# Mutating a minibinder against 4-hydroxybenzoyl-CoA thioesterase

The target is 4-hydroxybenzoyl-CoA thioesterase from Nocardiopsaceae.

Target sequence: MPDVFEYRHVVTLEETNQLGNVYFAHFLRWQGHCRELFLRRTAPEVLDSLDHEHALVTVRAACDYLDELVAFDEVTLRMRVGEVVQNRMTLLFEYWRTSGAEALMARGEQQVAWLRRTPSGFEPLPVPQTLLRAIDAYLAEPVRTGWRN

Starting binder: RRRRYYLEPLGPDDDDDDGDAKFYYAVFDEDDEIVAYLESNEGGIDFKEVSEDEVEDLDFDDFYRLLNR

This is the structural model for those sequences.
Amino acid sequence: MPDVFEYRHVVTLEETNQLGNVYFAHFLRWQGHCRELFLRRTAPEVLDSLDHEHALVTVRAACDYLDELVAFDEVTLRMRVGEVVQNRMTLLFEYWRTSGAEALMARGEQQVAWLRRTPSGFEPLPVPQTLLRAIDAYLAEPVRTGWRN
Amino acid sequence: RRRRYYLEPLGPDDDDDDGDAKFYYAVFDEDDEIVAYLESNEGGIDFKEVSEDEVEDLDFDDFYRLLNR
Repeated sequence: MPDVFEYRHVVTLEETNQLGNVYFAHFLRWQGHCRELFLRRTAPEVLDSLDHEHALVTVRAACDYLDELVAFDEVTLRMRVGEVVQNRMTLLFEYWRTSGAEALMARGEQQVAWLRRTPSGFEPLPVPQTLLRAIDAYLAEPVRTGWRN
Repeated sequence: RRRRYYLEPLGPDDDDDDGDAKFYYAVFDEDDEIVAYLESNEGGIDFKEVSEDEVEDLDFDDFYRLLNR
């Protein structure tokens, strides 16, 4: 069973719209917060390099909203690592309301890429080796696409 | 009310020497209609909404080429 990295957040009034529901962009921001804390815990030297030598760029992200969160709900993001290929890594998220009876409120994903800074911009950089070792416990089961053809 | 949003990159800012590049995204709903544009820092952590005017000259193909070299 892979480990799950948890990030806990309490929804604030500022994060809600006129209907009392959370504005969708906050779900994406919470993915980023969870990722940052994950790197801080598991590979702080990778996090430290992101200002000067390296960059981590979001290639894509998505969120499927199953139910609405409201102010003062406690939401726990549960993150696993999906596919890791060359300079890219996929992160998988479940958003659980954990104030009261637990309920799955959303599912999300993002793909990120590692880049090296150059005077002319950026170039691809394989996922750092120290990070590859750190994420091993969080790897979800591989997804086989196009199997049998 | 069930919804899906996803973002696709529009590319980095054209400045290649400043070291503080910004990255831009279009946000699509489940009907594949654009509903917002986002800017993020190089860490991909701090998204903020931006206007369409701020992204009108960006091209997804430029971002894609950066990733597939």

Every structure and binding outcome described here is predicted by computation rather than measured.

## Trial 1: Leucine 66 to alanine

Leu66, in the binder's second helix, rests against target Leu115 and Phe122. Does the alanine variant retain less predicted affinity than the parent sequence, the best design so far?

Prediction: No, it retains about the same, and the parent stays. Ala66 keeps only Phe122, but binder Pro12 and Phe63 also reach that ring, perhaps compensating.

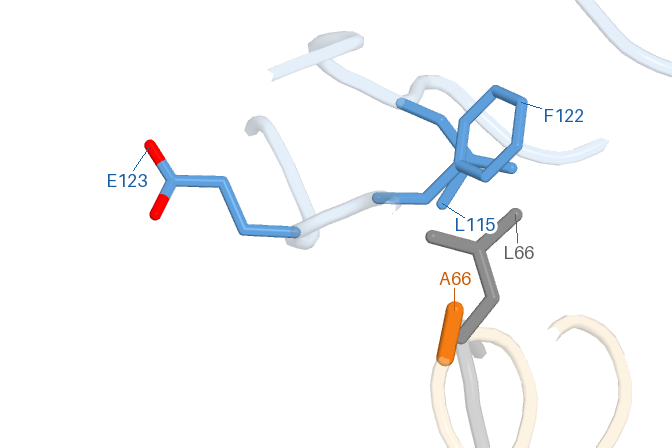
Leucine 66 to alanine, with the old side chain gray, the new one orange, and target Leu115, Phe122 and Glu123 blue. Only one of the repeated predictions is pictured each time, with dashes for its possible hydrogen bonds; a bond that most other predictions lack is treated as absent in the text.

## Trial 2: Arginine 69 to asparagine

The binder's last residue grazes target Pro124. Does this mutation damage binding?

Prediction: It doesn't; binding is stable, and the parent stays. Asn69 grazes the same proline, suggesting that the charge contributes little.

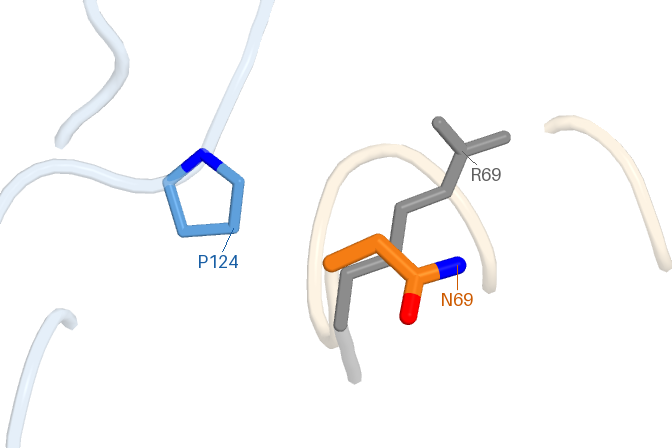
Arginine 69 to asparagine, beside target Pro124.

## Trial 3: Leucine 38 to asparagine

Leu38, on the binder's third strand, hardly reaches target Leu28. Is binding gained or reduced?

Prediction: Sharply reduced, so leucine stays. No reliable bound arrangement emerges. So faint a contact cannot explain this; the binder's own fold may need a hydrophobic side chain here.

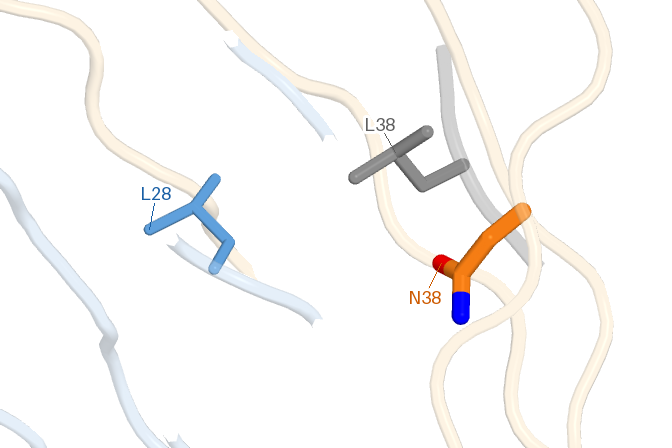
Leucine 38 to asparagine, near target Leu28.

## Trial 4: Proline 9 to asparagine

Pro9, on the binder's first strand, touches target Val59. Would swapping the parent sequence for this variant improve binding?

Prediction: Yes, an improvement, and it becomes the parent. Asn9 keeps that contact and hydrogen-bonds to the backbones of target Thr58 and Val59. Unlike proline, asparagine has a backbone NH to donate, which probably extends the pairing between binder and target strands.

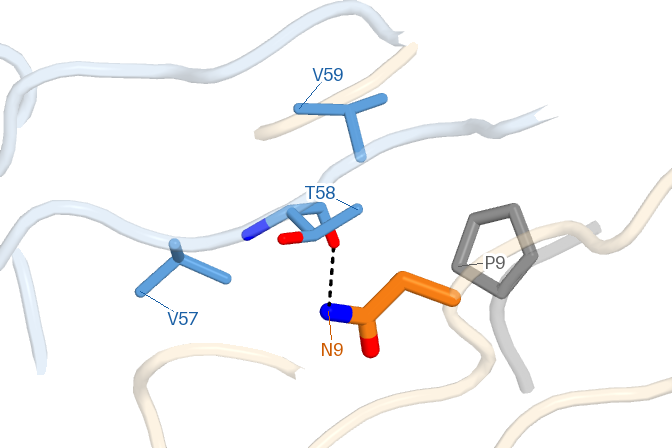
Proline 9 to asparagine, alongside target Val57, Thr58 and Val59.

## Trial 5: Leucine 67 to valine

From the binder's second helix, Leu67 contacts target Val59, and its backbone hydrogen-bonds to target Arg88. Is there any binding benefit from valine?

Prediction: No benefit, no harm, and the parent stays. Val67 preserves both interactions, so a shorter hydrophobic side chain appears sufficient.

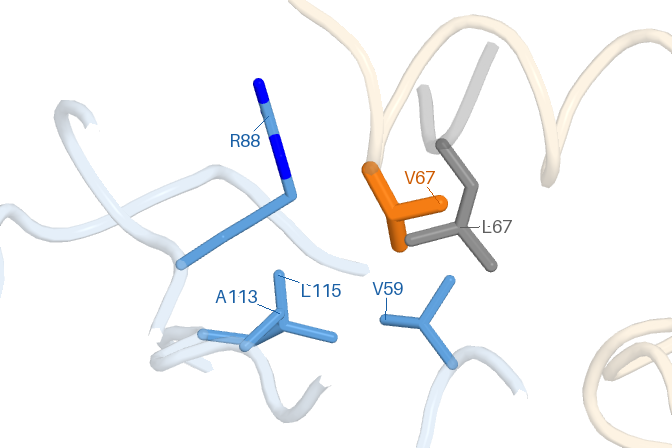
Leucine 67 to valine, among target Val59, Arg88, Ala113 and Leu115.

## Trial 6: Tyrosine 5 to tryptophan, leucine 7 to glutamate, valine 27 to leucine

On the binder's pairing strand, Tyr5 lies against target Phe24 and Tyr65, and Leu7 against target Leu28, Arg60 and Ala61. Binder Val27 also meets Phe24. Does this variant retain less predicted affinity?

Prediction: Yes, far less, and it is dropped. No dependable complex is modelled. Burying glutamate or crowding the patch with larger side chains could each be responsible.

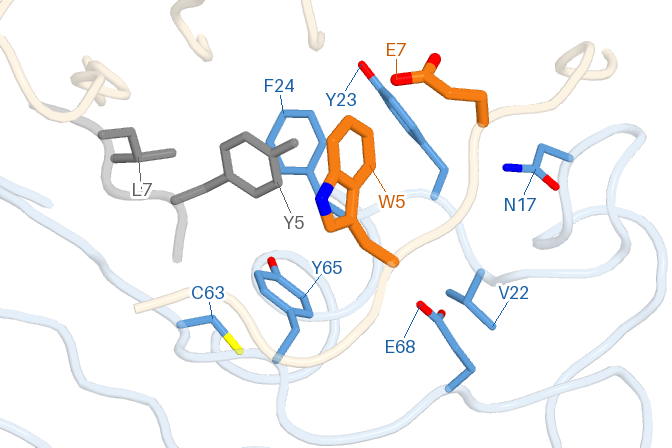
Tyrosine 5 to tryptophan and leucine 7 to glutamate, overlaid on the parent's pose near target Phe24, Cys63 and Tyr65.

## Trial 7: Arginine 2 to tyrosine, asparagine 9 to leucine, aspartate 20 to glutamate, leucine 38 to tyrosine

Binder Arg2 touches target Leu66, Asn9 bonds to target Thr58 and Val59, and Asp20 skims target Arg117. Binder Leu38 has no consistent partner. Do these mutations damage binding?

Prediction: They don't; binding holds, and the parent stays. Tyr2 adds a hydrogen bond to target Asp64, Tyr38 reaches target Ala25, and Glu20 sits free. Leu9 loses the Thr58 bond but keeps the backbone pairing with Val59. Gains and losses may cancel.

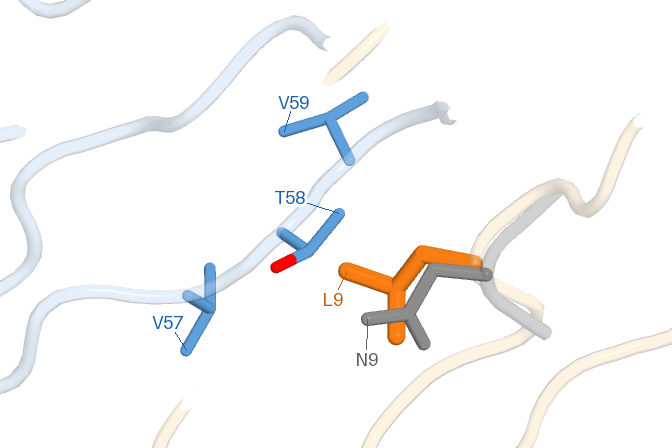
Asparagine 9 to leucine, alongside target Val57, Thr58 and Val59.

## Trial 8: Glutamate 8 to isoleucine, asparagine 9 to proline, isoleucine 45 to serine

Binder Glu8 brushes target Val59 and Arg60, Asn9 extends the strand pairing, and loop residue Ile45 covers Gly32 and Glu36 on a target helix. Is binding gained or reduced?

Prediction: Neither; it is about unchanged, and the parent stays. Ile8 finds no partner, and Pro9 forfeits asparagine's hydrogen bonds. New backbone bonds, from Ser45 to target His33 and binder Glu42 to target Arg35, may offset that loss.

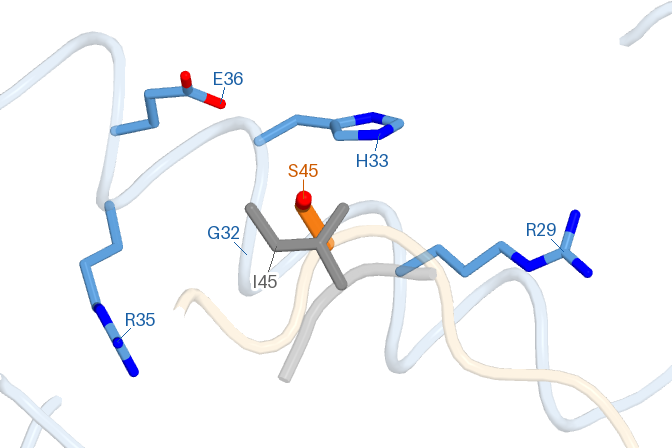
Isoleucine 45 to serine, facing target Gly32, His33, Arg35 and Glu36.

## Trial 9: Tyrosine 6 to arginine, tyrosine 25 to arginine, isoleucine 45 to glutamate

Binder Tyr6 rests on target Ala62, Tyr25 touches and hydrogen-bonds to target Thr58, and Ile45 meets target Gly32 and Glu36. Would adopting this variant improve binding?

Prediction: No, a large setback, and the parent stays. The binder cannot be placed reliably. Losing two aromatic contacts and putting an acid near Glu36 are both plausible causes.

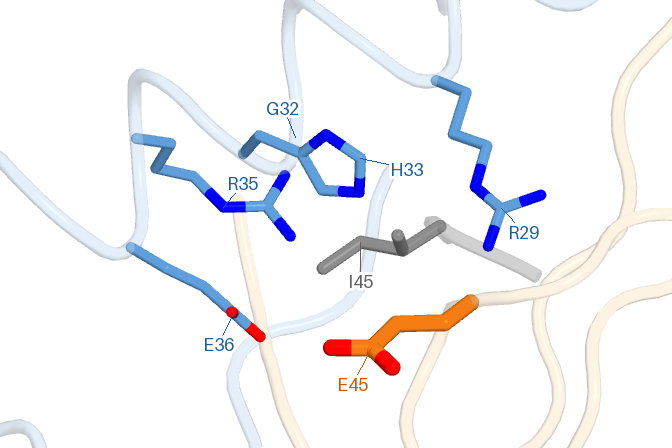
Isoleucine 45 to glutamate, overlaid on the parent's pose near target Gly32, His33 and Glu36.

## Trial 10: Phenylalanine 23 to serine, glutamate 42 to alanine, glutamate 49 to serine, leucine 67 to valine

Binder Phe23 nestles against target Val57 and Phe122, Glu42 forms a salt bridge with target Arg117, Glu49 hydrogen-bonds to target Tyr23, and Leu67 touches target Val59. Is there any binding benefit from shrinking all four?

Prediction: None; the set is a liability and is dropped. The first three positions lose those interactions, while Val67 adds target Leu115. Valine was harmless alone, so the other mutations are the likelier cause.

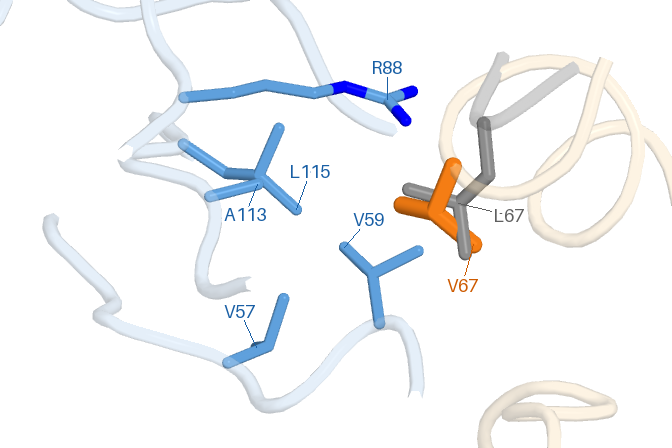
Leucine 67 to valine, near target Val57, Val59, Arg88 and Leu115.

## Trial 11: Isoleucine 45 to threonine, leucine 67 to valine, asparagine 68 to tyrosine

Binder Ile45 sits on target Gly32 and Glu36, Leu67 meets target Val59, and Asn68 only brushes target Arg88. Does this variant retain less predicted affinity than the parent sequence?

Prediction: No, it holds more, and all three mutations carry forward. Thr45 adds contact and a backbone hydrogen bond with target His33. Val67 shifts its backbone bond from target Arg88 to Asn87. Tyr68 lies against target Arg60 and Arg88 and hydrogen-bonds to Arg60 and Gln111. Aromatic rings suit arginine's flat, charged end, though tyrosine's contribution is not isolated here.

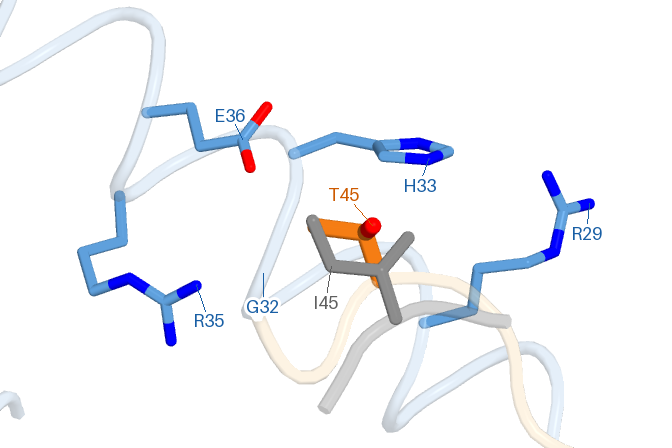
Isoleucine 45 to threonine, facing target Gly32, His33 and Glu36.

## Trial 12: Arginine 2 to tyrosine, aspartate 17 to glutamate, glycine 43 to alanine, leucine 66 to alanine

In the binder's loops, Arg2 touches target Leu66, Asp17 has no steady partner, and Gly43 bonds through its backbone to target Arg35. The binder's own Leu66 meets target Phe122. Do these mutations damage binding?

Prediction: They don't; binding improves, and all four join the parent sequence. Each position keeps the same contacts, leaving the gain without a clear explanation. Elsewhere, binder Arg3 settles against target Tyr65, and binder Phe63 replaces Ala21 against target Phe122.

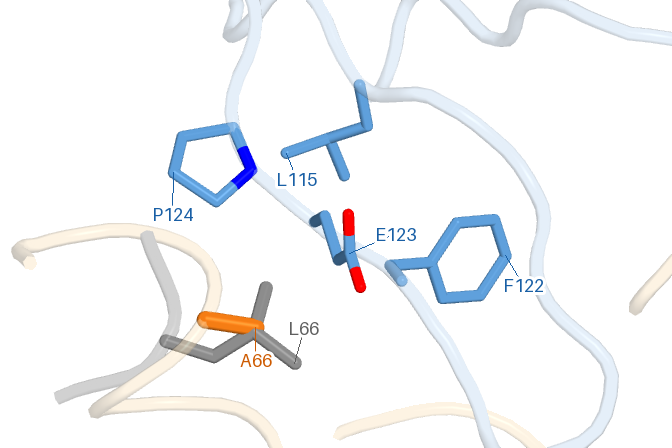
Leucine 66 to alanine, beside target Leu115, Phe122, Glu123 and Pro124.

## Trial 13: Threonine 45 to arginine

Binder Thr45 lies against target Gly32 and His33. Is binding gained or reduced with arginine?

Prediction: Reduced, so threonine stays. Arg45 gains a salt bridge with target Glu36, but binder Leu38 loses target Phe24 and binder Tyr68 loses target Arg88. The long side chain may shift the binder at a cost the bridge cannot repay.

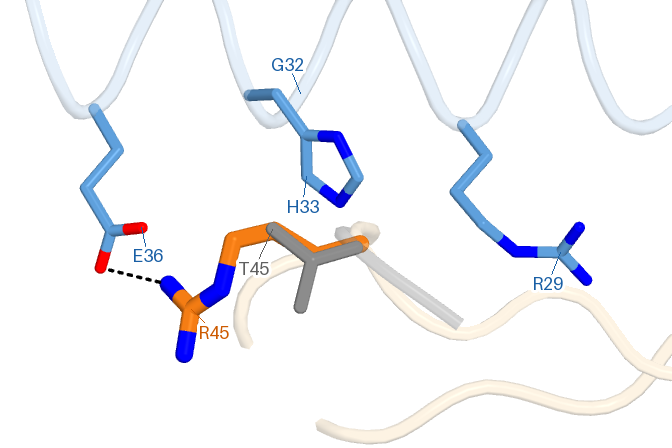
Threonine 45 to arginine, facing target Arg29, Gly32, His33 and Glu36.

## Trial 14: Leucine 7 to arginine, phenylalanine 23 to leucine, glutamate 49 to isoleucine, tyrosine 68 to phenylalanine

Binder Leu7 contacts target Leu28, and Phe23 contacts target Val57 and Phe122. Binder Glu49 and Tyr68 hydrogen-bond to target Tyr23 and Arg60, respectively. Would switching to this variant improve binding?

Prediction: No, a severe setback with no trustworthy complex, and the parent stays. As in trial 6, a charge at hydrophobic position 7 is a suspect, but the set also removes a ring and hydrogen-bonding groups.

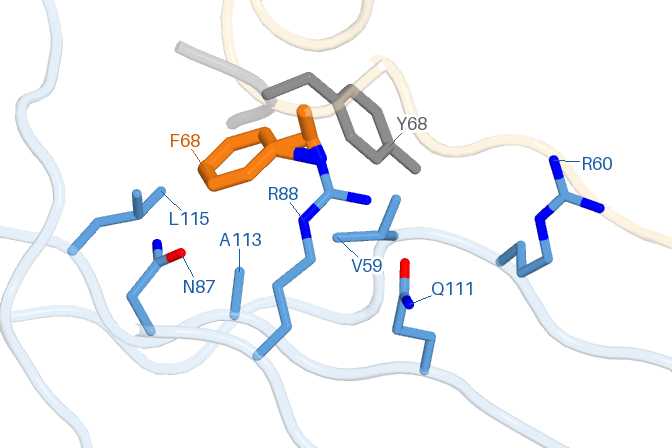
Tyrosine 68 to phenylalanine, near target Arg60, Arg88 and Gln111.

## Trial 15: Tyrosine 5 to glutamate, tyrosine 6 to leucine, leucine 38 to phenylalanine, glutamate 42 to tyrosine

Binder Tyr5 touches target Phe24 and Tyr65, Tyr6 covers target Ala62, Leu38 meets target Phe24, and Glu42 pairs with target Arg117. Is there any binding benefit here?

Prediction: None; the set is a major liability and is dropped. Glu5 keeps tyrosine's contacts, Leu6 moves to target Arg60, Phe38 adds target Ala25, and Tyr42 trades the salt bridge for target Phe122. Binder Arg3 also loses its bridge to target Glu68. Lost charge pairs and an acid amid aromatic rings may both hurt.

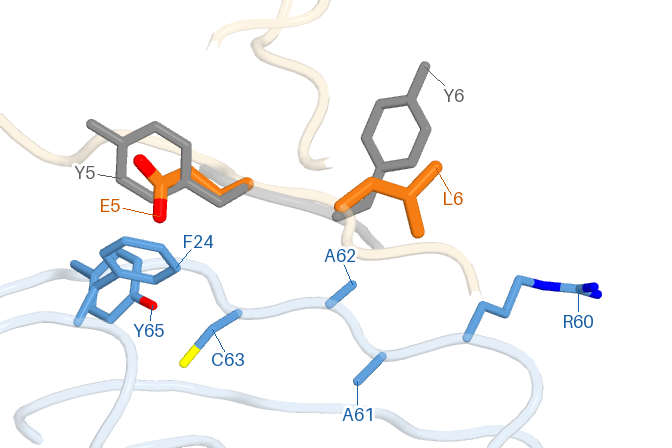
Tyrosine 5 to glutamate and tyrosine 6 to leucine, near target Phe24, Arg60, Ala62 and Tyr65.

## Trial 16: Arginine 4 to glutamine, tyrosine 5 to tryptophan, aspartate 16 to glutamate

Binder Arg4 forms a salt bridge with target Asp64, while Tyr5 pairs with target Cys63 beside Phe24 and Tyr65. Binder Asp16 makes no lasting contact. Does this variant retain less predicted affinity?

Prediction: Yes, much less, and the parent stays. None of the new residues holds the target, and binder Arg3 and Glu8 lose their salt bridges. The first strand appears displaced, perhaps by tryptophan's bulk, the missing arginine, or both.

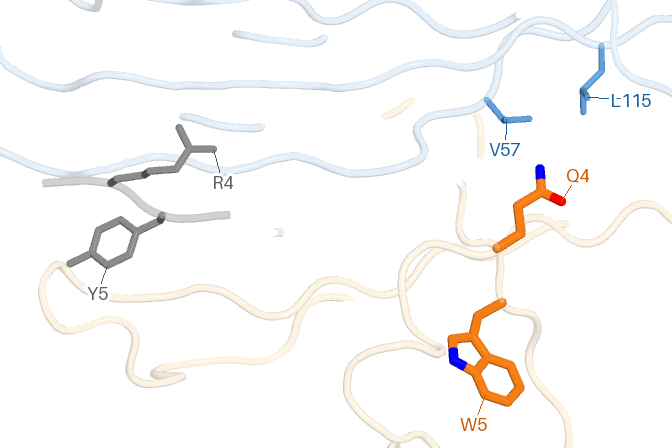
Tyrosine 5 to tryptophan and arginine 4 to glutamine, with the parent overlaid on the new pose and target Val57 and Leu115 shown.

## Trial 17: Alanine 21 to proline

Ala21, in a binder loop, now has no regular target contact. Does proline damage binding?

Prediction: It doesn't; binding is stable, and the parent stays. Pro21 just brushes target Arg117, and the loop seems to tolerate the stiffer backbone.

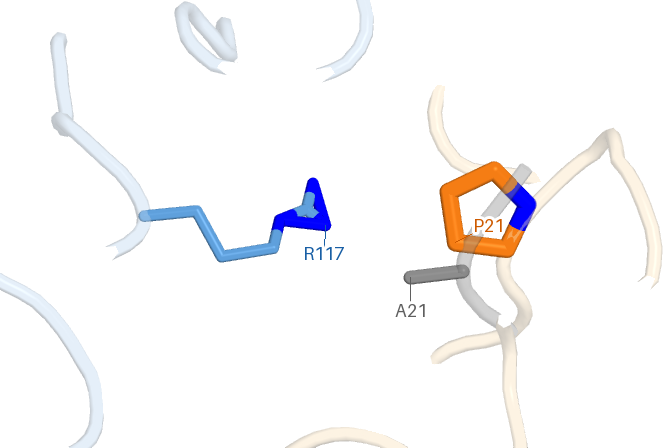
Alanine 21 to proline, near target Arg117.

## Trial 18: Tyrosine 5 to tryptophan, leucine 38 to histidine, glutamate 42 to valine

Binder Tyr5 and Leu38 both touch target Phe24, while Glu42 pairs with target Arg117. Is binding gained or reduced?

Prediction: Greatly reduced, with no reliable bound arrangement, and the parent stays. Every Trp5 variant fares badly, though none tests it alone. A polar residue at position 38 and the missing Glu42 charge could also contribute.

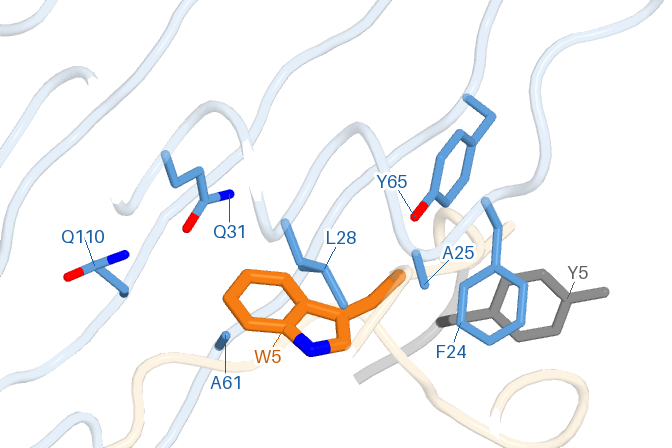
Tyrosine 5 to tryptophan, overlaid on the parent's pose near target Phe24, Leu28 and Tyr65.

## Trial 19: Arginine 4 to alanine, proline 12 to alanine, valine 67 to tryptophan

Binder Arg4 bridges to target Asp64, Pro12 touches target Phe122, and Val67 fits against target Val59 and Leu115. Would replacing the parent sequence with this variant improve binding?

Prediction: No, a setback, and the parent stays. Ala4 touches Asp64 without a salt bridge, and Ala12 loses Phe122. Trp67 keeps Val59 but exchanges Leu115 for target Val57 and Ala113. Either the lost interactions or the added bulk could explain the decline.

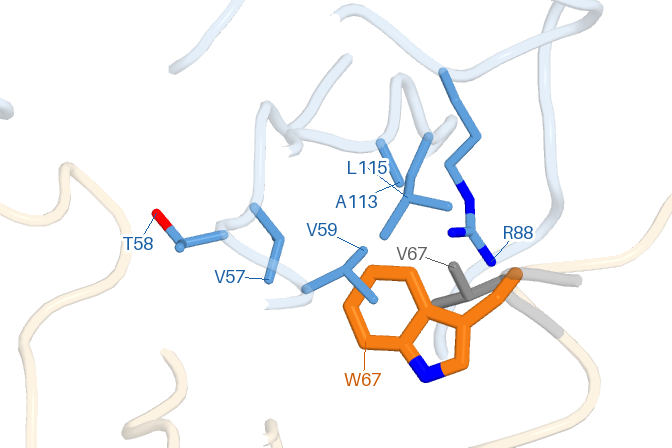
Valine 67 to tryptophan, among target Val57, Val59, Ala113 and Leu115.

## The final design

The best design comes from trial 12 and is predicted to bind far better than the start, with a confidently modelled interface. It carries Asn9 from trial 4; Thr45, Val67 and Tyr68 from trial 11; and Tyr2, Glu17, Ala43 and Ala66 from trial 12.

Final sequence: RYRRYYLENLGPDDDDEDGDAKFYYAVFDEDDEIVAYLESNEAGTDFKEVSEDEVEDLDFDDFYRAVYR

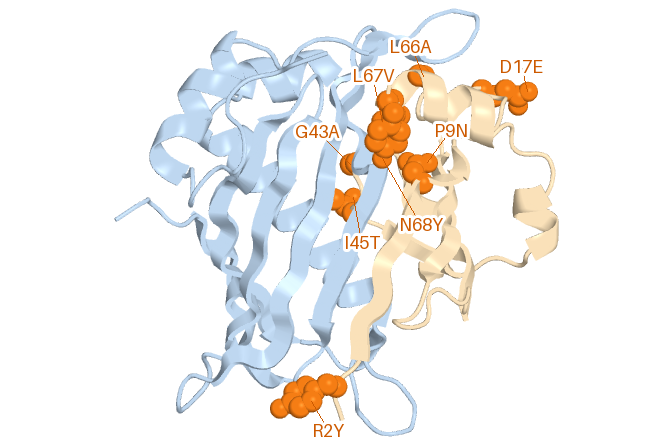
The final complex, with the target pale blue, the binder pale orange, and side chains that differ from the start as orange spheres.

## What this target wants from a binder

The predictions favor a first strand that pairs with the target's backbone from Val59 to Tyr65, helped by asparagine at binder position 9. Binder Tyr5, Leu7, Val27 and Leu38 cover the hydrophobic patch at target Phe24 and Leu28. Binder Arg3, Arg4, Glu8 and Glu42 meet opposite charges, while Tyr25 and Glu49 supply hydrogen bonds.

A second patch, at target Val57, Val59, Leu115 and Phe122, takes hydrophobic groups such as binder Phe23, Phe63 and Val67. The favored combination also sets Tyr68 against the target's arginines and a compact Thr45 against its helix. Binder positions 21, 66 and 69 tolerate the substitutions tried.

The predictions argue directly against asparagine at binder position 38 and arginine at 45. Less certainly, because these mutations come in groups, they discourage tryptophan at 5, charges at 5 or 7, removing the rings at 6, 23 or 25, and giving up existing salt bridges.